# Fitting a minibinder to a superoxide dismutase domain

The surface this binder covers is a patch of beta sheet flanked by loops, mixing hydrophobic and charged side chains. It belongs to a superoxide dismutase copper/zinc binding domain-containing protein from Alphaproteobacteria.

Target sequence: MAACGQAASPDGDAAPSGAANVISETAASEDALAYGARARARLFGPDGERIGDVIAWQGRDGVLIEIAARDLPLGGHGVHIHGVGACDDVGVYTASGGHVGKDDGPHGLLHPDGAHRGDLPNLHVTAAGTTRVEFFSPLISVSELTDADGAALIIHTERDDWQTQPIGGAGARIACARFRPKT

The 68-residue binder has three strands and a helix.

Starting binder: MEVRRFTFRLQENAVAEFYAKGDRILFAQWYFPDDILEAVTEEVREEVRREVLRLYRELRRELRREAR

Predicted complex (target, then binder):
């Protein structure tokens, strides 16, 4: 008699019912979230402690960026993608260099000739010191975040006014997340 | 070119904002109200992301039509 091997097929019913709302394969490809490259970075605060995470997803029309963090000051903060993936200079974070696209013109959405490709909306931090925000940029790609120089997402101490040069008056760099070069 | 802002209210009172110059959208953001931020499920976040991407494409198409 043949021995019964038990191939475990664990059908946990933990799958969320939201998974049943998945759009058809054709519609899902047009939404682009399900099929793109992804880059993840740990976010470090002014003391070099990990305060959160940044995830970038390559979509068909651009990049979705999710930021989840704690231990940030209440209010609005400038956010920019910088051209060098370096966060080793804790509390200074200037090793990340300038904004992606800085050589193509001036900073800021409200500048007549702006913006940089690395310019992003201001990030809102709650009274609890927490944030969870999502951005979309059609001007960048995951591949350039993960190129040979990498990239850094930088959070500034002050709000970006989207016009004042070179960074909208956003001030010091208080948090840094580096995207690693792709292997 | 003149900056234009487009605002949409989405499910769970999420707000999406798009910023454009001419026929080009430069970036967008969306957020949920602070009082429900921790309660929003990943399923809802995914649905809102899909809705934002559809709105992006519709708005881009409309802006291009205006530019003709």
């Amino acid at each position: 008699m043949a021995a019964c091997g038990q191939a475990a097929s664990p059908d946990g019913d933990a799958a969320p019912s939201g998974a049943a709302n998945v759009i058809s394969e054709t519609a899902a490809s047009e939404d682009a979230l399900a099929y793109g490259a992804r880059a993840r970075a740990r976010l470090f605060g002014p003391d070099g402690e990990r305060i959160g995470d940044v995830i970038a997803w390559q979509g068909r029309d651009g990049v979705l960026i999710e930021i989840a963090a704690r231990d940030l000051p209440l209010g609005g903060h400038g956010v920019h993608i910088h051209g060098v993936g370096a966060c080793d200079d804790v509390g200074v974070y200037t090793a990340s260099g300038g904004h992606v696209g800085k050589d193509d013109g001036p900073h800021g959405l409200l500048h007549p000739d702006g913006a940089h490709r690395g310019d992003l909306p201001n990030l809102h931090v709650t009274a609890a010191g927490t944030t969870r925000v999502e951005f979309f940029s059609p001007l960048i790609s995951v591949s350039e975040l993960t190129d040979a120089d990498g990239a850094a997402l930088i959070i500034h101490t002050e709000r970006d006014d989207w016009q004042t040069q070179p960074i909208g008056g956003a001030g010091a760099r208080i948090a840094c997340a580096r995207f690693r070069p792709k292997t | 070119m003149e900056v234009r802002r487009f605002t949409f209210r989405l499910q769970e009172n999420a707000v999406a904002e798009f910023y454009a110059k001419g026929d080009r959208i430069l970036f967008a953001q969306w957020y949920f109200p602070d009082d429900i931020l921790e309660a929003v499920t990943e399923e809802v976040r995914e649905e809102v992301r899909r809705e934002v991407l559809r709105l992006y494409r519709e708005l881009r198409r409309e802006l291009r039509r205006e530019a003709r």

All structures here are computed, as is every verdict on binding, and none is measured. Each design mutates the best binder so far, called the parent.

## The second strand and the loop before the helix

Problem: What happens when p.Tyr19Trp, in the second strand, joins p.Arg45Pro and p.Arg50Glu in the helix?

Solution: The combination is expected to hurt, so the parent stays. In a different pose, Trp19 keeps tyrosine's contacts with target Leu109 and Trp162 and adds Leu110 and Pro121. But Pro45 loses arginine's salt bridge to target Glu134, and Glu50 loses a faint contact with target Leu33. Proline may also disrupt the helix, though no mutation is tested alone.

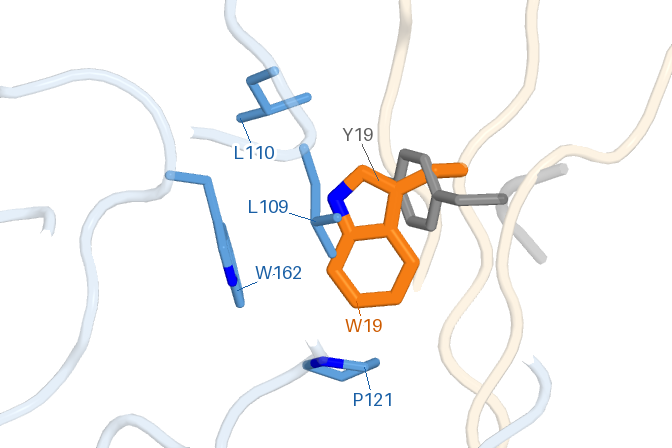
Here p.Tyr19Trp sits by target Leu109, Leu110, Pro121 and Trp162, with the parent overlaid on the new pose (old side chain gray, new orange, target blue). Each close-up shows one of several predicted models, with close polar atoms joined by dashes; the text follows the consensus of the predictions, so the two can differ.

Problem: How does p.Leu37Asn fare in the loop before the helix?

Solution: It is expected to help, and becomes the parent. Leucine only grazes target Thr126 and Arg132, whereas asparagine hydrogen-bonds to the Arg132 backbone. A polar amide probably suits this spot because it has a backbone partner within reach.

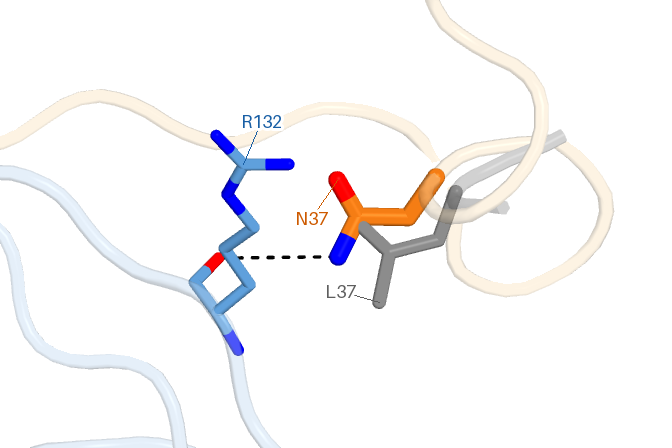
With the parent overlaid on the new pose, p.Leu37Asn appears beside target Arg132.

Problem: What does p.Tyr19Asn do in the second strand?

Solution: This mutation is expected to hurt badly and is dropped. Tyrosine rests against target Leu109 and Trp162, while asparagine merely brushes Trp162. The pose shifts, and binder Val3 and Lys21 also lose Leu109, suggesting that the aromatic ring supports a whole cluster of contacts.

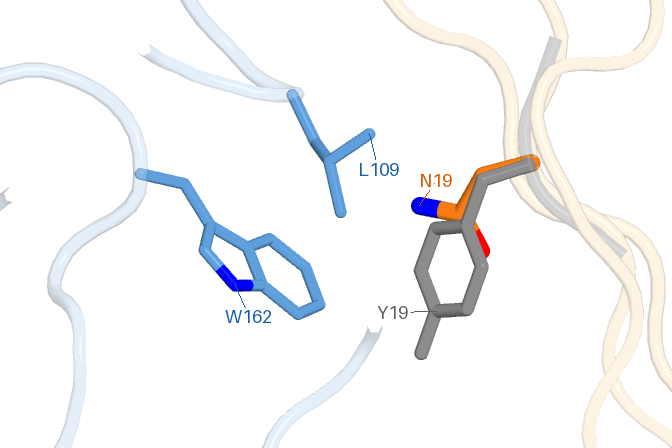
The site of p.Tyr19Asn is shown with target Leu109 and Trp162.

## The third and first strands

Problem: How does the third strand respond to p.Trp30Tyr?

Solution: Little change in binding is expected, and the parent stands. Tyrosine keeps tryptophan's hydrogen bonds to target Glu134 and its packing on Leu64 and Phe135, but loses Phe136. As the pose shifts, binder Ala28 and Val52 meet Phe136, perhaps compensating.

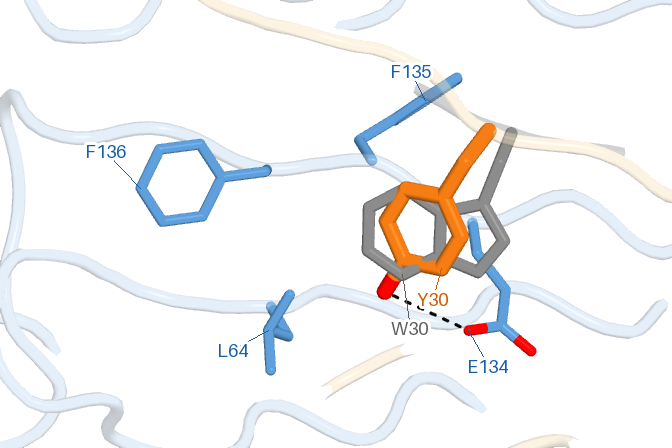
Target Leu64, Glu134, Phe135 and Phe136 surround p.Trp30Tyr.

Problem: What follows from p.Arg5Glu, a charge reversal in the first strand?

Solution: The predicted effect is about neutral, so it is not kept. Neither side chain has a lasting target contact, which likely explains the indifference to charge.

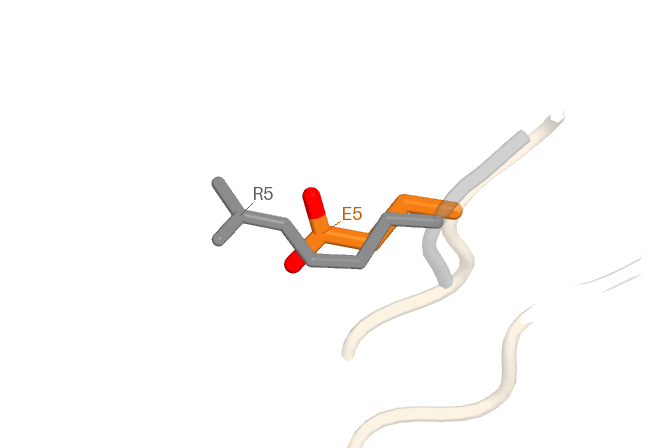
No target residue is near enough to draw beside p.Arg5Glu.

Problem: What about p.Gln29Lys in the third strand?

Solution: Lysine is expected to help, giving a new parent. In a shifted pose, it retains glutamine's packing on target Pro121 and Phe135, adds Val133, and hydrogen-bonds to the Asn122 backbone. Its long carbon chain seems suited to lying across hydrophobic residues while its amine reaches a carbonyl.

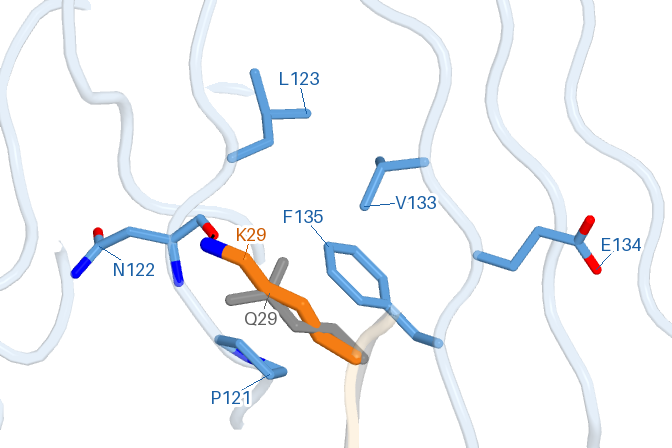
With the parent overlaid on the new pose, p.Gln29Lys lies among target Pro121, Asn122, Val133 and Phe135.

Problem: What comes of p.Phe27Met on the same strand?

Solution: Binding is predicted to stay much the same, and Phe27 remains. Methionine covers target Leu109, Asp119, Leu120 and Pro121 as phenylalanine does, but misses Trp162. A flexible hydrophobic chain can apparently do most of the ring's work.

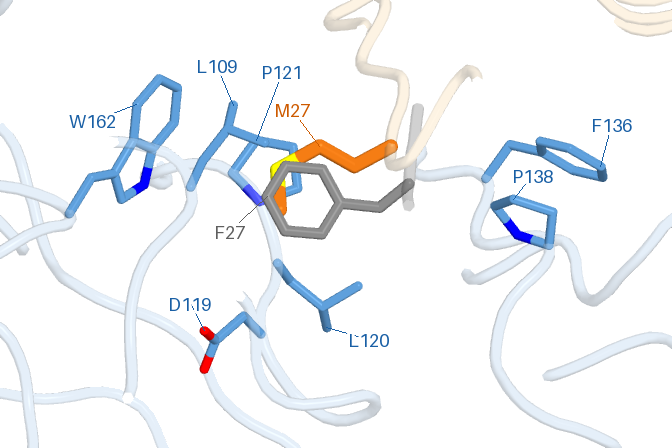
Around p.Phe27Met are target Leu109, Asp119, Leu120, Pro121 and Trp162.

## Position 21 and the first strand

Problem: How do p.Leu10Lys in the first strand, p.Lys21Trp in the second and p.Arg54Thr in the helix fare together?

Solution: They are expected to hurt and are discarded. Lys21 hydrogen-bonds to the backbone of target Leu109, His111 and Gly114, while tryptophan only skims that loop. The pose shifts, and binder Val3 and Leu26 lose Leu109. Position 10 has no stable contact either way and Arg54 gives up only faint ones, so losing Lys21 is the likeliest cause.

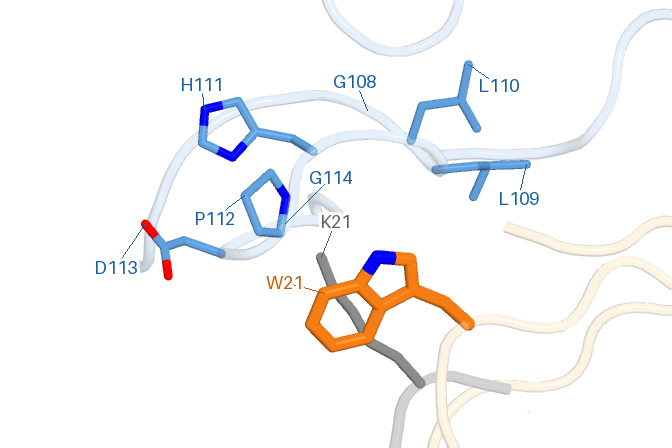
The target loop from Gly108 to Gly114 is drawn beside p.Lys21Trp.

Problem: And p.Arg9Tyr in the first strand, with p.Lys21Met in the second and p.Arg57Asn in the helix?

Solution: Expect this set to hurt considerably, leaving the parent in place. Methionine has lysine's reach but no amine, and the hydrogen bonds to the target loop vanish. Salt bridges go too, from binder Arg9 to target Asp13 and from binder Arg57 to target Asp31 and Asp61. Any of these losses could contribute.

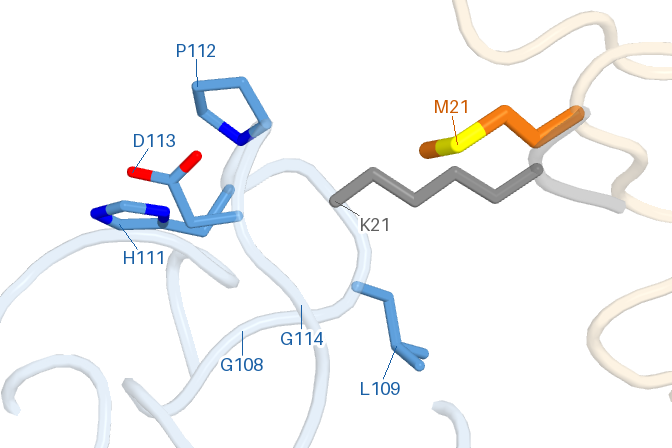
Target Leu109, His111 and Gly114 are among the residues near p.Lys21Met.

Problem: What does p.Thr7Trp do in the first strand?

Solution: No real difference is expected, and it is not adopted. The pose shifts, but neither threonine nor tryptophan holds a target contact. The extra bulk apparently finds nothing to settle against.

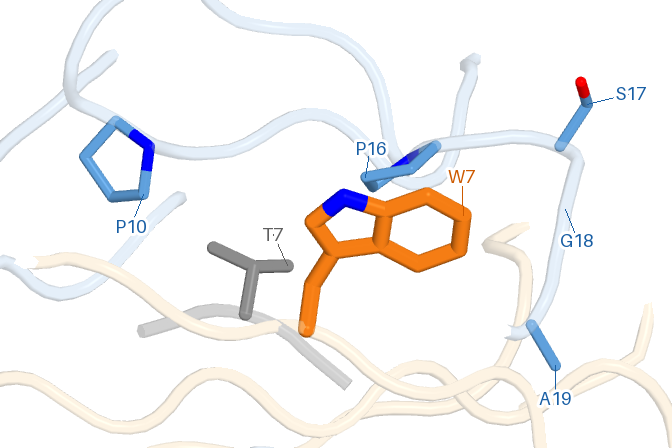
Target Pro10 and Pro16 through Ala19 are drawn near p.Thr7Trp.

## The strand that meets the target's sheet

Problem: What happens with p.Ala14Gly and p.Glu17Asn in the second strand, plus p.Trp30Ser in the third?

Solution: Together they are expected to help, and all three pass into the new parent. Positions 14 and 17 make no regular target contact before or after. Serine gives up tryptophan's packing but keeps the backbone hydrogen bond to target Glu134, while binder Val52 gains target Leu64 and Phe136. A smaller residue may let the helix settle against the sheet, although the gain cannot be assigned to one mutation.

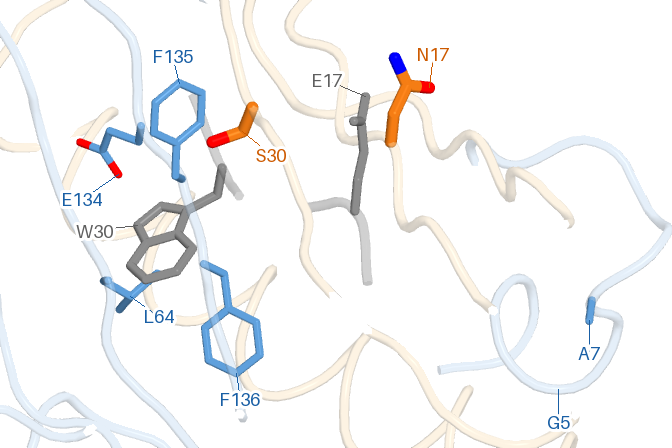
This view of p.Trp30Ser and p.Glu17Asn includes target Gly5, Ala7, Leu64 and Glu134 through Phe136.

Problem: How does p.Leu26Pro play out in the third strand?

Solution: It is expected to hurt severely and is set aside. Leucine lies against target Leu109, but with proline no reliable pose emerges. Proline lacks a backbone NH and restricts backbone angles, so it may distort the strand.

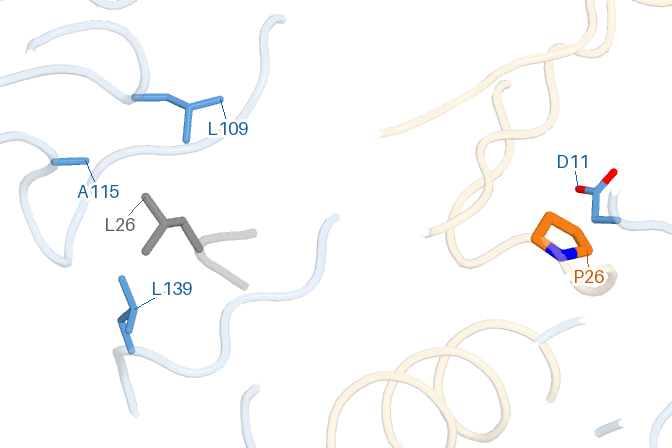
Overlaid on the parent's pose, p.Leu26Pro is shown with target Asp11, Leu109, Ala115 and Leu139.

Problem: What if p.Phe27Tyr and p.Lys29Phe in the third strand accompany p.Leu59Tyr in the helix?

Solution: The prediction is that they hurt greatly, so the parent holds. No trustworthy pose remains to inspect. Tyr27 would bring a hydroxyl into largely hydrophobic packing, and Phe29 cannot make lysine's hydrogen bond to target Asn122. Both are plausible causes, while the parent's Leu59 has no persistent target contact.

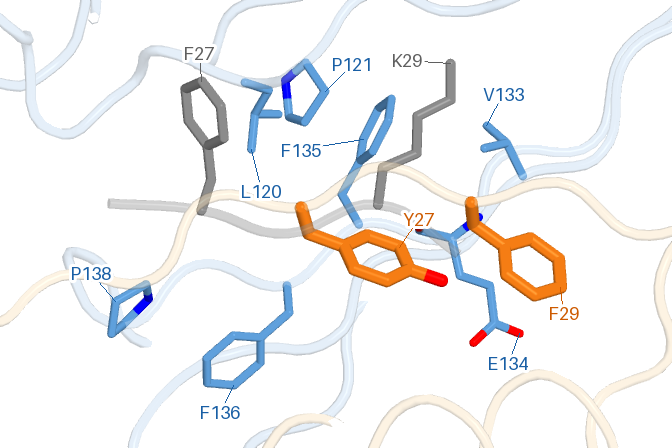
Overlaid on the parent's pose, p.Phe27Tyr and p.Lys29Phe appear with target Leu120, Pro121 and Val133 through Phe136.

Problem: How about p.Lys29Arg in the third strand, with p.Leu59Phe and p.Glu62Lys in the helix?

Solution: These are expected to hurt sharply, and none is kept. Again the binder cannot be placed with confidence. Of the replaced residues, only Lys29 consistently touches the target. Arginine's broader tip may fit poorly there, but the helix mutations could also be responsible.

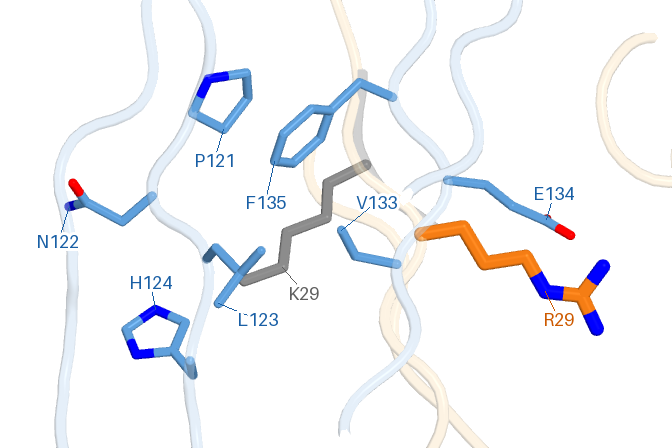
Target Pro121 through His124 and Val133 through Phe135 frame p.Lys29Arg.

Problem: What results from p.Phe27Tyr and p.Ser30Asn in the third strand, with p.Arg50Phe in the helix?

Solution: This design is expected to hurt a great deal, and the parent remains. In a different pose, Tyr27 leaves the patch around target Leu109 and Pro121 for Phe136. Asn30 trades the backbone pairing with target Glu134 for hydrogen bonds to Asn122 and His124, and position 50 loses a faint contact with target Ala32. The new bonds apparently cannot make up for the original strand alignment.

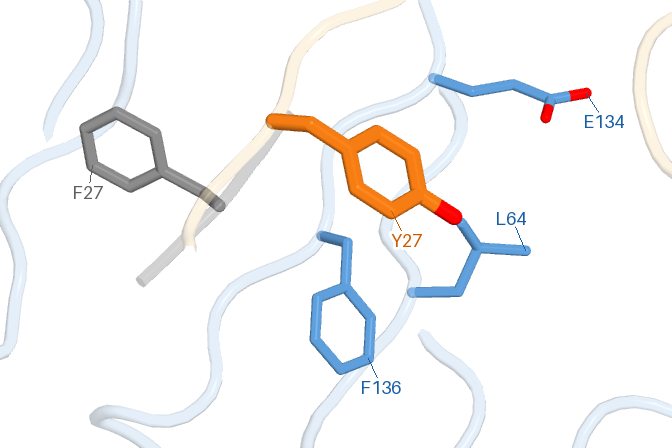
With the parent overlaid on the new pose, p.Phe27Tyr is shown with target Leu64, Glu134 and Phe136.

## What this target wants

The best design carries p.Ala14Gly, p.Glu17Asn, p.Gln29Lys, p.Trp30Ser and p.Leu37Asn. It is predicted to bind far better than the starting binder, with a confidently modelled interface.

Final binder: MEVRRFTFRLQENGVANFYAKGDRILFAKSYFPDDINEAVTEEVREEVRREVLRLYRELRRELRREAR

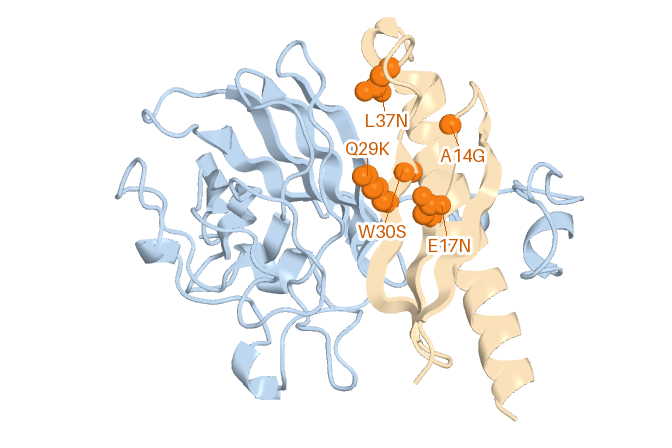
The final complex shows the target in pale blue, the binder in pale orange and the mutated side chains as orange spheres.

The predictions favor a binder strand that pairs, through the backbone at positions 28 and 30, with target Phe136 and Glu134. Position 30 can be small when binder Val52, Leu53 and Tyr56 cover Phe136. Around target Leu109, they favor an aromatic residue at binder position 19 and phenylalanine or methionine at 27, supported by Val3 and Leu26.

The favored polar side chains reach the target's backbone: Lys21 to the Leu109 loop, Lys29 to Asn122 and Asn37 to Arg132. The helix adds complementary charges, with Glu42 meeting target Arg132, Arg49 meeting Glu66 and Glu134, and Arg60 meeting Asp61.

The clearest things to avoid are asparagine at 19 and proline at 26. Replacing Lys21 or Lys29, or putting tyrosine at 27, also looks unfavorable, though that evidence comes only from combined mutations.